Engineer: This nanobody covers a surface of loops and adjoining strands on spermidine synthase from Betaproteobacteria.

The target sequence is: MATVLARDPPARAAEAATAVTLSEVDGVRYLHFGTEWVQGAMRLALPYRLELEYQQQMMAPLLFVPQPDQVLQLGLGAAALTKFCHRHLRRSRVLAVDIDRTVIRVARQWFALPRDDARLRVVEADAATFVRRAPASTDWLQVDLYDAQARGPVLDDADFYRACRAALRDGGVAAFNLFGRSLRPSLRAIEAAFGRRWLRLPRSAAGNTVVLAFCGAPVEWDTDALQVRAQKMERRFGLPALSWLRGLRSASARRLSLRSGLRMIL

The starting binder is: QLQLVESGGGLVQAGGSLRLSCTASGSTYRMGWFRQGPGKEREFVASISSSGGSTYYVDSVKGRFTISRDNAKNTLYLQMNSLKSEDTAVYYCAATTNPESQGPDHWGKGTRVTVSS

Predicted starting complex, target first:
């Protein structure tokens, strides 16, 4: 077992309060933000693979909006979501936002984040400020905002979630990585912004709950078609999408019926 | 189910010392201490790697607090020296049983530390 520690010099008091360090175990490089807990991971031999379960779950929008034109990511981390979308969603433009320039530098230097190109842009900016200035701009919104206090999203109030909803184009979907807090207050804040138009994935083994929230006119899905799409995600990406589909829970805390011939309105 | 039980809290004069302990009912990976002061959100204090070879501290406690663990006893410690009134809080033991967790997935009930001037 080998641990690689990389530490940048402090730049400012607030920025310097979070040390960025790396560790490596069994061919996986881990990102840490001033604690021993994991904030990102990359398998060195397979840098575009989604190594952490919650990162895989953050691709659940593929079930409902399989061909986004625009993807906005709030929080870069080890760039796992960014690289996956850039590599595999070839018709999509990916925009990733992180407030911490050290995280951006580490992602490029140590986590194989490619340079910006025609379909990839990484911006140093405050997530709340950025998303408020981007109404109706994205088909997918992926929120993975980490707090050095081992909780996320850092922005967890109804006003932030309303800004997220406003940033979505009609028919768009947001995915929120929740951990480290009581779930109910976060769900209430999401519900205040999105109404009852949200689903949660099964809690990951590591303790994350990913929530999908939908914008625009209600859309009707055939449950057979969703199962076929989940099977396609498993074949193309190795994602356990059938398990997610079976485990989704609505705002009423009920599992979705997947019986043949049923329709689902979101 | 993994249980974490803290002990060692109490009332102490400013400048004094306390040692907190936390006994886990089974094996853990990363462990740490968090605290919640009156009217404040819970905040990170210190964390330690599974082997004990790597540690992190919030800046306000660096040089005063020392985190350690004894894996043979499944016990985590926090030695708190040069205590200040700002250190008054309920201190929580926290642990991860999944090495890939973004944060603790198990918590103790807490032990109260009161620092009087």
């Amino acid at each position: 077992m080998a641990t690689v520690l990389a530490r940048d010099p402090p730049a400012r008091a607030a920025e310097a309060a979070t040390a960025v360090t790396l560790s490596e175990v069994d061919g996986v490089r881990y990102l840490h933000f001033g604690t021993e807990w994991v904030q990102g991971a990359m398998r060195l031999a397979l840098p575009y693979r989604l190594e952490l379960e919650y990162q895989q779950q953050m691709m659940a929008p593929l079930l409902f909006v399989p061909q986004p034109d625009q993807v906005l990511q709030l929080g870069l981390g080890a760039a796992a979501l960014t690289k996956f979308c850039h590599r595999h969603l070839r018709r999509s433009r990916v925009l990733a936002v992180d407030i911490d320039r050290t995280v951006i530098r580490v992602a490029r230097q140590w986590f194989a984040l490619p340079r910006d190109d025609a379909r990839l842009r990484v911006v140093e900016a405050d997530a709340a400020t950025f998303v408020r200035r981007a109404p109706a701009s994205t088909d997918w919104l992926q929120v993975d905002l980490y707090d050095a206090q081992a909780r996320g999203p850092v922005l967890d109030d109804a006003d932030f979630y309303r800004a997220c909803r406003a940033a979505l184009r009609d028919g768009g979907v947001a995915a929120f990585n929740l951990f480290g807090r009581s779930l109910r207050p976060s769900l209430r804040a999401i519900e205040a912004a999105f109404g009852r138009r949200w689903l949660r994935l099964p809690r990951s083994a590591a303790g994350n709950t990913v929530v999908l929230a939908f914008c625009g006119a209600p859309v009707e899905w055939d449950t057979d078609a969703l199962q076929v799409r989940a099977q396609k995600m498993e074949r193309r990406f190795g994602l356990p999408a059938l398990s997610w589909l079976r485990g989704l829970r609505s705002a009423s805390a009920r599992r979705l019926s997947l019986r043949s011939g049923l329709r689902m309105i979101l | 189910q993994l249980q974490l039980v803290e002990s060692g809290g109490g009332l102490v004069q400013a400048g004094g010392s306390l040692r907190l302990s936390c006994t886990a009912s089974g094996s853990t990976y990363r462990m740490g201490w968090f605290r919640q002061g009156p009217g404040k959100e819970r905040e990170f204090v210190a964390s330690i790697s599974s082997s004990g070879g790597s540690t992190y501290y919030v800046d306000s406690v660096k040089g005063r607090f020392t985190i350690s663990r004894d894996n043979a006893k499944n016990t985590l410690y926090l030695q708190m020296n040069s205590l200040k009134s700002e250190d008054t809080a309920v201190y929580y033991c926290a642990a991860t049983t999944n090495p890939e967790s973004q944060g603790p997935d198990h918590w103790g009930k807490g032990t109260r530390v009161t620092v009087s001037s």

Numbering is sequential along each chain, not by an antibody scheme. What lies under the binder?

Analyst: It covers the target's Gly34 to Val38 loop and reaches the loops bearing Gln149 and Ala206. All structures and changes in binding described here are computed rather than measured. Each candidate is made from, and compared with, the best design so far, called the parent sequence.

Engineer: Does the binder gain or lose affinity with Gly103Leu?

Analyst: It is predicted to lose affinity, so glycine stays. Gly103 only grazes the target's Trp37, Ala150 and Phe179. Leucine may not fit there, but this candidate has no reliable modelled pose, so the cause is uncertain.

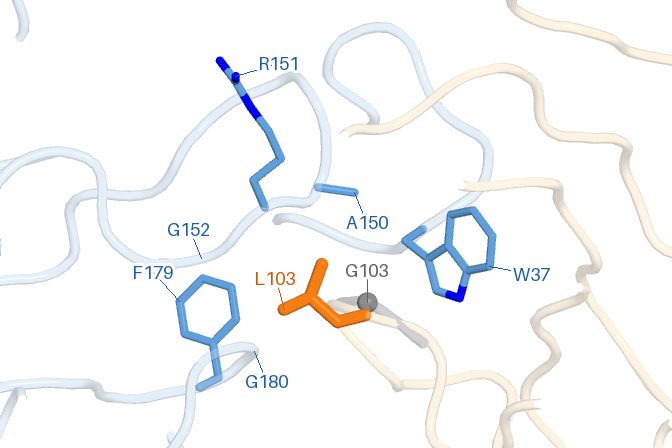
Gly103Leu is shown near target Trp37, Ala150 and Phe179, with the old side chain gray, the new one orange and target residues blue. Only one of the repeated predictions is pictured each time, with dashes for its possible hydrogen bonds; some don't hold up in repeat predictions, and the text doesn't count them.

Engineer: If Thr96Ser is the only difference, does binding remain the same?

Analyst: No, predicted binding increases greatly, and this becomes the parent sequence. Threonine rests against target Trp37, whereas serine hydrogen-bonds to it. Binder Gln102 also gains contact with target Tyr146. Removing the methyl group plausibly lets the hydroxyl approach the indole at a better angle.

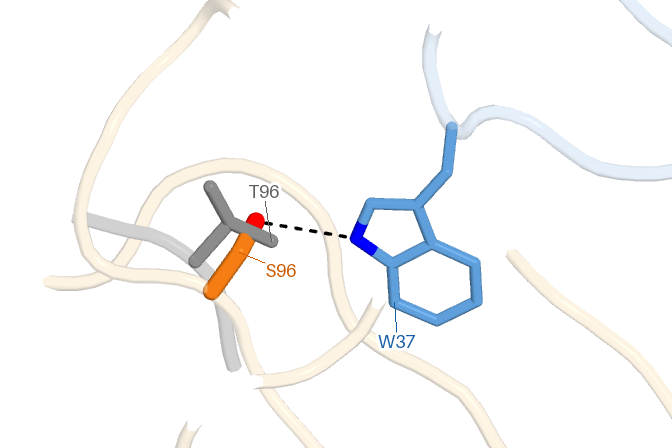
Thr96Ser is shown beside target Trp37.

Engineer: How does binding shift, if at all, with Arg30Ile?

Analyst: It shifts upward in the prediction, and the edit is kept. Isoleucine gives up arginine's hydrogen bond to the backbone of target Glu36 but still lies against Glu36 and Trp37. A compact hydrophobic side chain may cover this spot at less cost than a flexible, charged one.

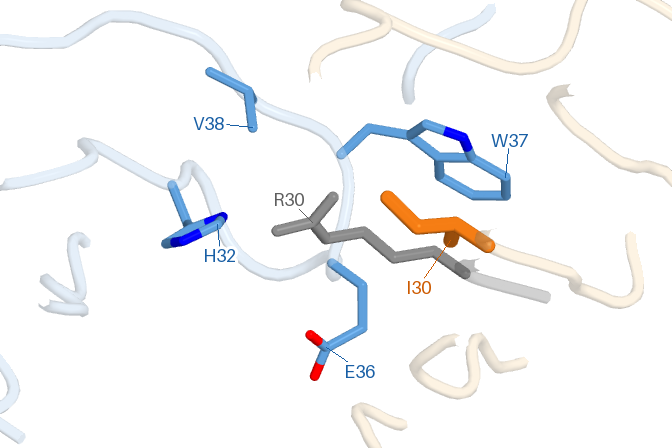
Arg30Ile is shown with target Glu36 and Trp37.

Engineer: What is the expected affinity change for Glu100Trp?

Analyst: A decrease is expected, so the parent sequence stands. Glutamate hydrogen-bonds to target Tyr30 and touches target Leu52, while tryptophan merely leans on Tyr30. Binder Ser101 also loses its bond to the target's Ala206 backbone. These losses apparently outweigh a new bond from binder Gln102 to target Tyr54.

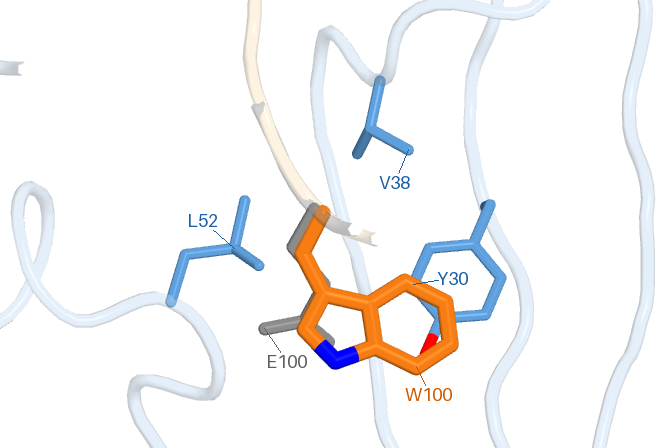
Glu100Trp is shown among target Tyr30, Val38 and Leu52.

Engineer: What's the binding verdict on Gly53Ser?

Analyst: Indifferent: no real change is predicted, and the edit is not carried forward. Neither residue makes lasting contact with the target, so the added hydroxyl probably has no partner there.

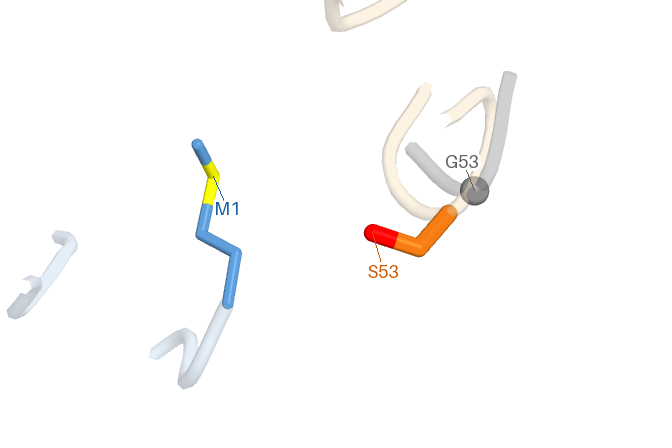
Gly53Ser is shown with target Met1.

Engineer: What do Tyr29Gly and Asn98His together do to the strength of the complex?

Analyst: They strengthen the modelled complex, and both enter the parent sequence. Binder position 29 has no stable target contact before or after, and His98 sits against target Ala205 and Ala206 as asparagine does. The gain in contacts comes elsewhere: binder Asp105 now meets target Phe179 and forms a salt bridge with target Arg203. The binder loop may settle differently, but neither edit can be credited alone.

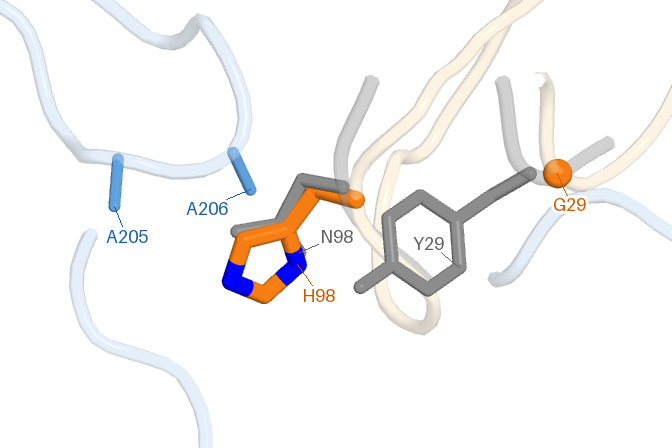
Asn98His and Tyr29Gly are shown with target Ala205 and Ala206.

Engineer: Does Glu100Ile gain or lose affinity against that parent sequence?

Analyst: It loses a great deal of predicted affinity and is dropped. Isoleucine touches target Tyr30 and Val38 and removes a negative charge near target Glu51. However, the Tyr30 hydrogen bond and Leu52 contact go, as does binder Asp105's salt bridge. Together with the tryptophan result, this suggests that glutamate's contacts are worth the nearby repulsion.

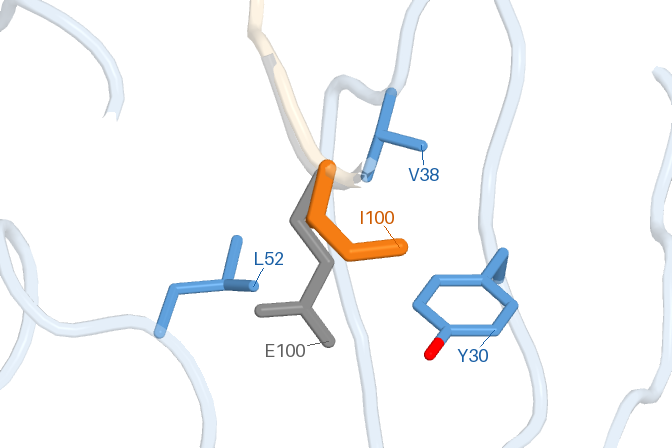
Glu100Ile is shown among target Tyr30, Val38 and Leu52.

Engineer: With His98Trp alone, would binding remain the same?

Analyst: No, computed binding falls sharply, so histidine stays. Tryptophan still lies on target Ala205 and Ala206, and binder Gln102 gains contact with target Tyr54, but binder Asp105 loses both target Phe179 and Arg203. The larger ring may displace the loop that carries Asp105.

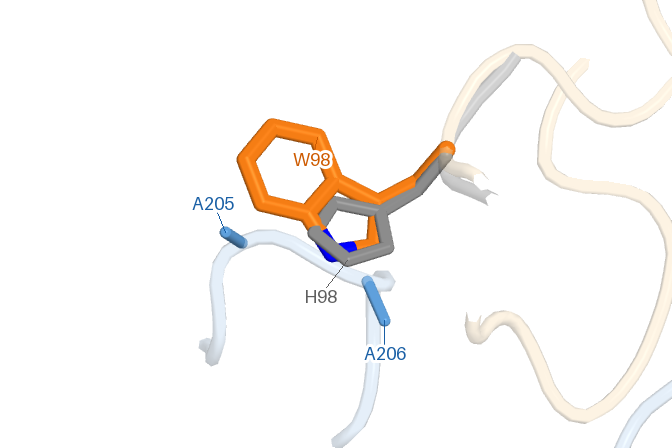
His98Trp is shown beside target Ala205 and Ala206.

Engineer: Which way, if any, does binding move with Tyr56Ile plus Ser101Thr?

Analyst: Far downward in the prediction, and neither edit is kept. Ile56 still covers target Gly34 to Glu36 but lacks tyrosine's hydrogen bond and contact with target Thr21. Thr101 keeps serine's bonds to the target's Val38 and Ala206 backbones and adds packing against Ala206. Binder Asp105 again loses its salt bridge. Either edit, or both, could be responsible.

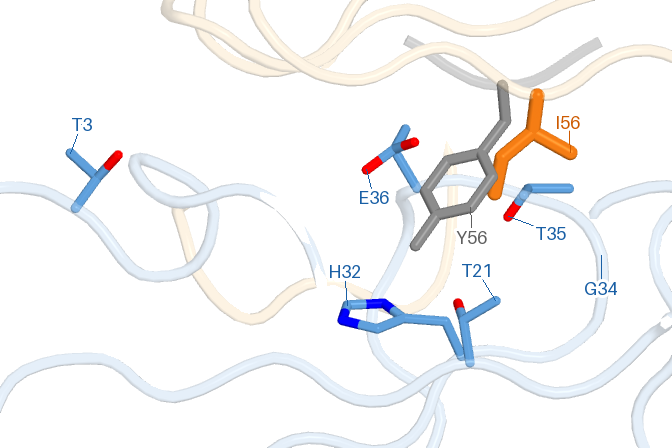
Tyr56Ile is shown with target Thr21, Gly34, Thr35 and Glu36.

Engineer: What affinity change is expected for Tyr56Trp?

Analyst: A predicted decrease, so tyrosine stays. Like isoleucine, tryptophan covers target Gly34 to Glu36 but misses Thr21, which suggests that tyrosine's shape and hydroxyl matter more than aromatic bulk. Binder Ser47 also loses its hold on target Glu36, and binder Arg42 its backbone bond to target Arg151.

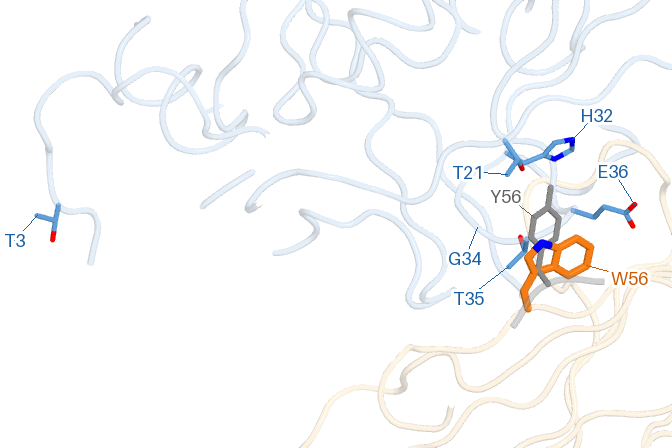
Tyr56Trp is shown with target Thr21, Gly34, Thr35 and Glu36.

Engineer: What's the verdict on Ser101Tyr?

Analyst: Unfavorable: much weaker predicted binding, so serine remains. The backbone pairing with target Val38 survives, but tyrosine bonds to the backbone of target Ala205 instead of Ala206 and presses against both. Although binder Gln102 gains a bond to target Tyr54, binder Pro104 leaves target Ala150, and binder Asp105 leaves target Phe179 and Arg203. The ring probably takes up too much room.

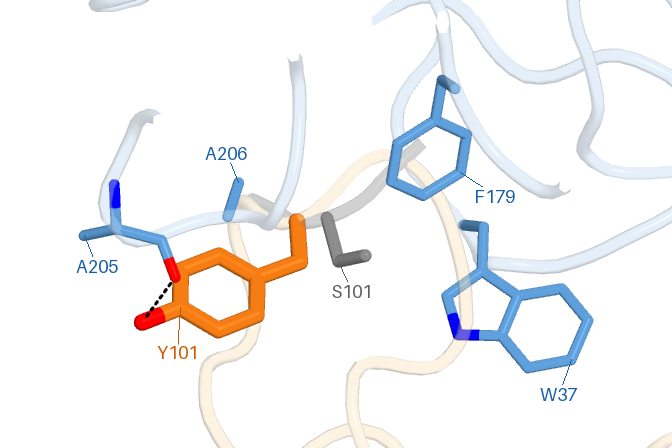
Ser101Tyr is shown among target Trp37, Phe179, Ala205 and Ala206.

Engineer: What do Ile30Phe and His98Lys do to the strength of the complex?

Analyst: They are predicted to weaken it greatly, and both are discarded. Phe30 keeps isoleucine's contacts with target Glu36 and Trp37, while Lys98 comes away from target Ala205 and Ala206. Binder Ser47 and Ser54 lose their bonds to target Glu36, and a new salt bridge from binder Glu41 to target Arg181 does not compensate. Crowding by phenylalanine and the loss of histidine's contacts are both plausible causes, but they cannot be separated.

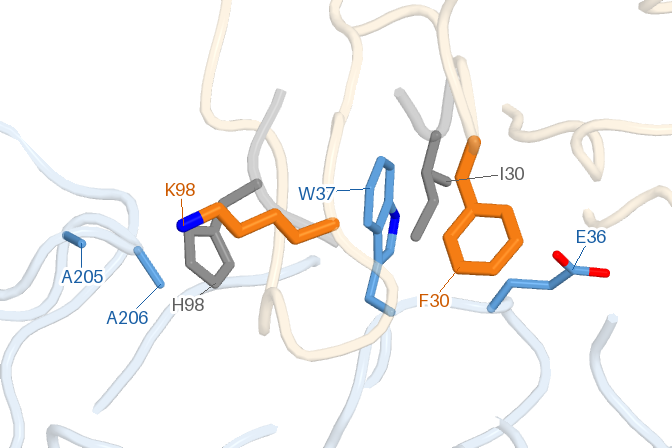
Ile30Phe and His98Lys are shown with target Glu36, Trp37, Ala205 and Ala206.

Engineer: Does Pro104Val gain or lose affinity?

Analyst: It loses heavily in the prediction, so proline stays. Proline nestles against target Trp37 and Ala150; valine keeps the Trp37 contact and pairs its backbone with Ala150. Binder Gly103 gains a bond to Trp37, but binder Ser54 loses its bond to target Glu36, and Asp105's salt bridge breaks. Proline's rigidity may be worth more than the added hydrogen bonds.

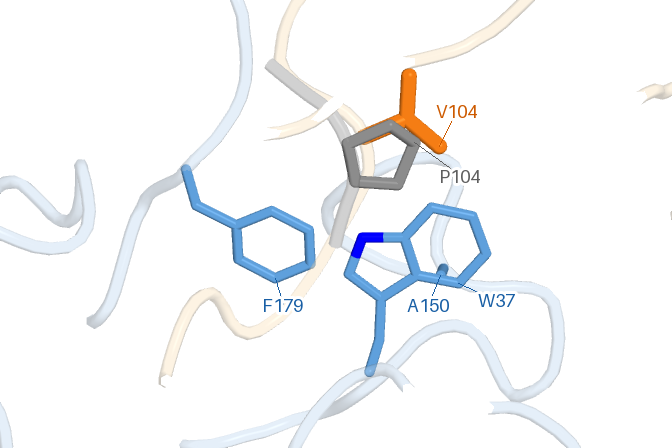
Pro104Val is shown near target Trp37, Ala150 and Phe179.

Engineer: If His106Phe is the only edit, does binding remain the same?

Analyst: Yes, predicted binding is about the same, and the parent sequence is retained. Histidine just brushes target Arg181, while phenylalanine rests against it. That extra contact seems to add little.

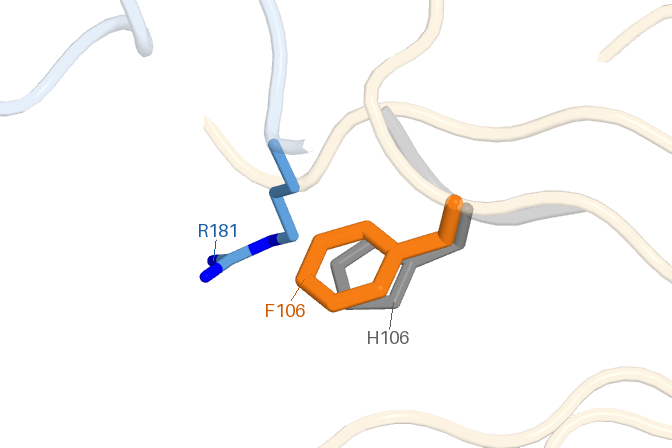
His106Phe is shown beside target Arg181.

Engineer: How does binding shift, if at all, with Asp105Phe?

Analyst: Predicted binding shifts steeply downward, and aspartate stays. Aspartate's contact with target Phe179 and salt bridge with target Arg203 vanish, and the binder adopts a different pose, with Phe105 against target Arg29 and Trp110. The charge pair probably helps hold the parent sequence in its orientation.

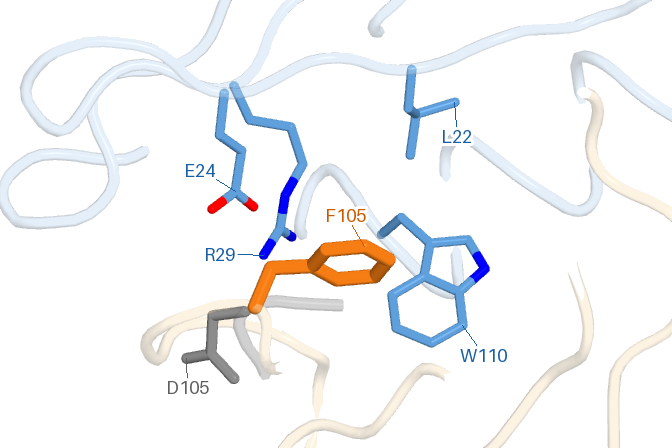
Asp105Phe is shown near target Arg29 and Trp110, with the old binder laid onto the new pose.

Engineer: Which design is best overall?

Analyst: The one carrying Tyr29Gly, Arg30Ile, Thr96Ser and Asn98His. It is predicted to bind far better than the starting binder, and its interface is modelled with confidence.

Its sequence is: QLQLVESGGGLVQAGGSLRLSCTASGSTGIMGWFRQGPGKEREFVASISSSGGSTYYVDSVKGRFTISRDNAKNTLYLQMNSLKSEDTAVYYCAASTHPESQGPDHWGKGTRVTVSS

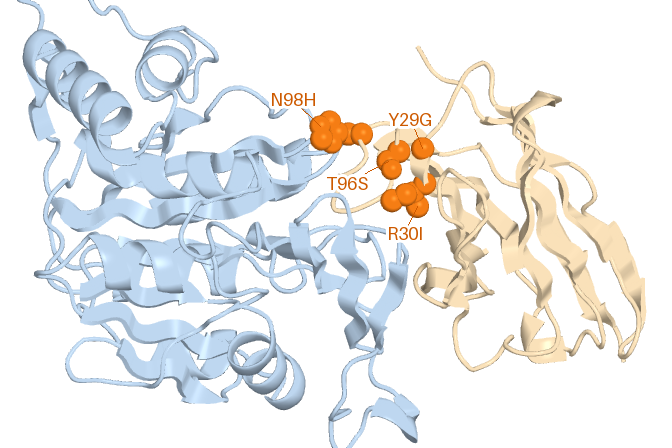
The whole final complex is shown with the target pale blue, the binder pale orange and the side chains that differ from the start as orange spheres.

Engineer: So what does this target want from a binder?

Analyst: The predictions favor a close fit around target Trp37: a small hydrogen-bonding serine at binder position 96, a compact hydrophobic isoleucine at 30 and a rigid proline at 104. Around that center they favor specific polar pairs, with binder Tyr56 bonding to target Thr21, binder Glu100 to target Tyr30, and binder Asp105 to target Arg203. Beside target Ala205 and Ala206, modestly sized side chains fare best, namely the binder's His98 and Ser101.

They disfavor large rings at binder positions 98 and 101, leucine in place of Gly103, and hydrophobic replacements that sacrifice those polar pairs. Most of the large predicted losses coincide with a broken Asp105 salt bridge, often after an edit elsewhere, so an edit is best judged by what it does to the whole interface as well as by its own contacts.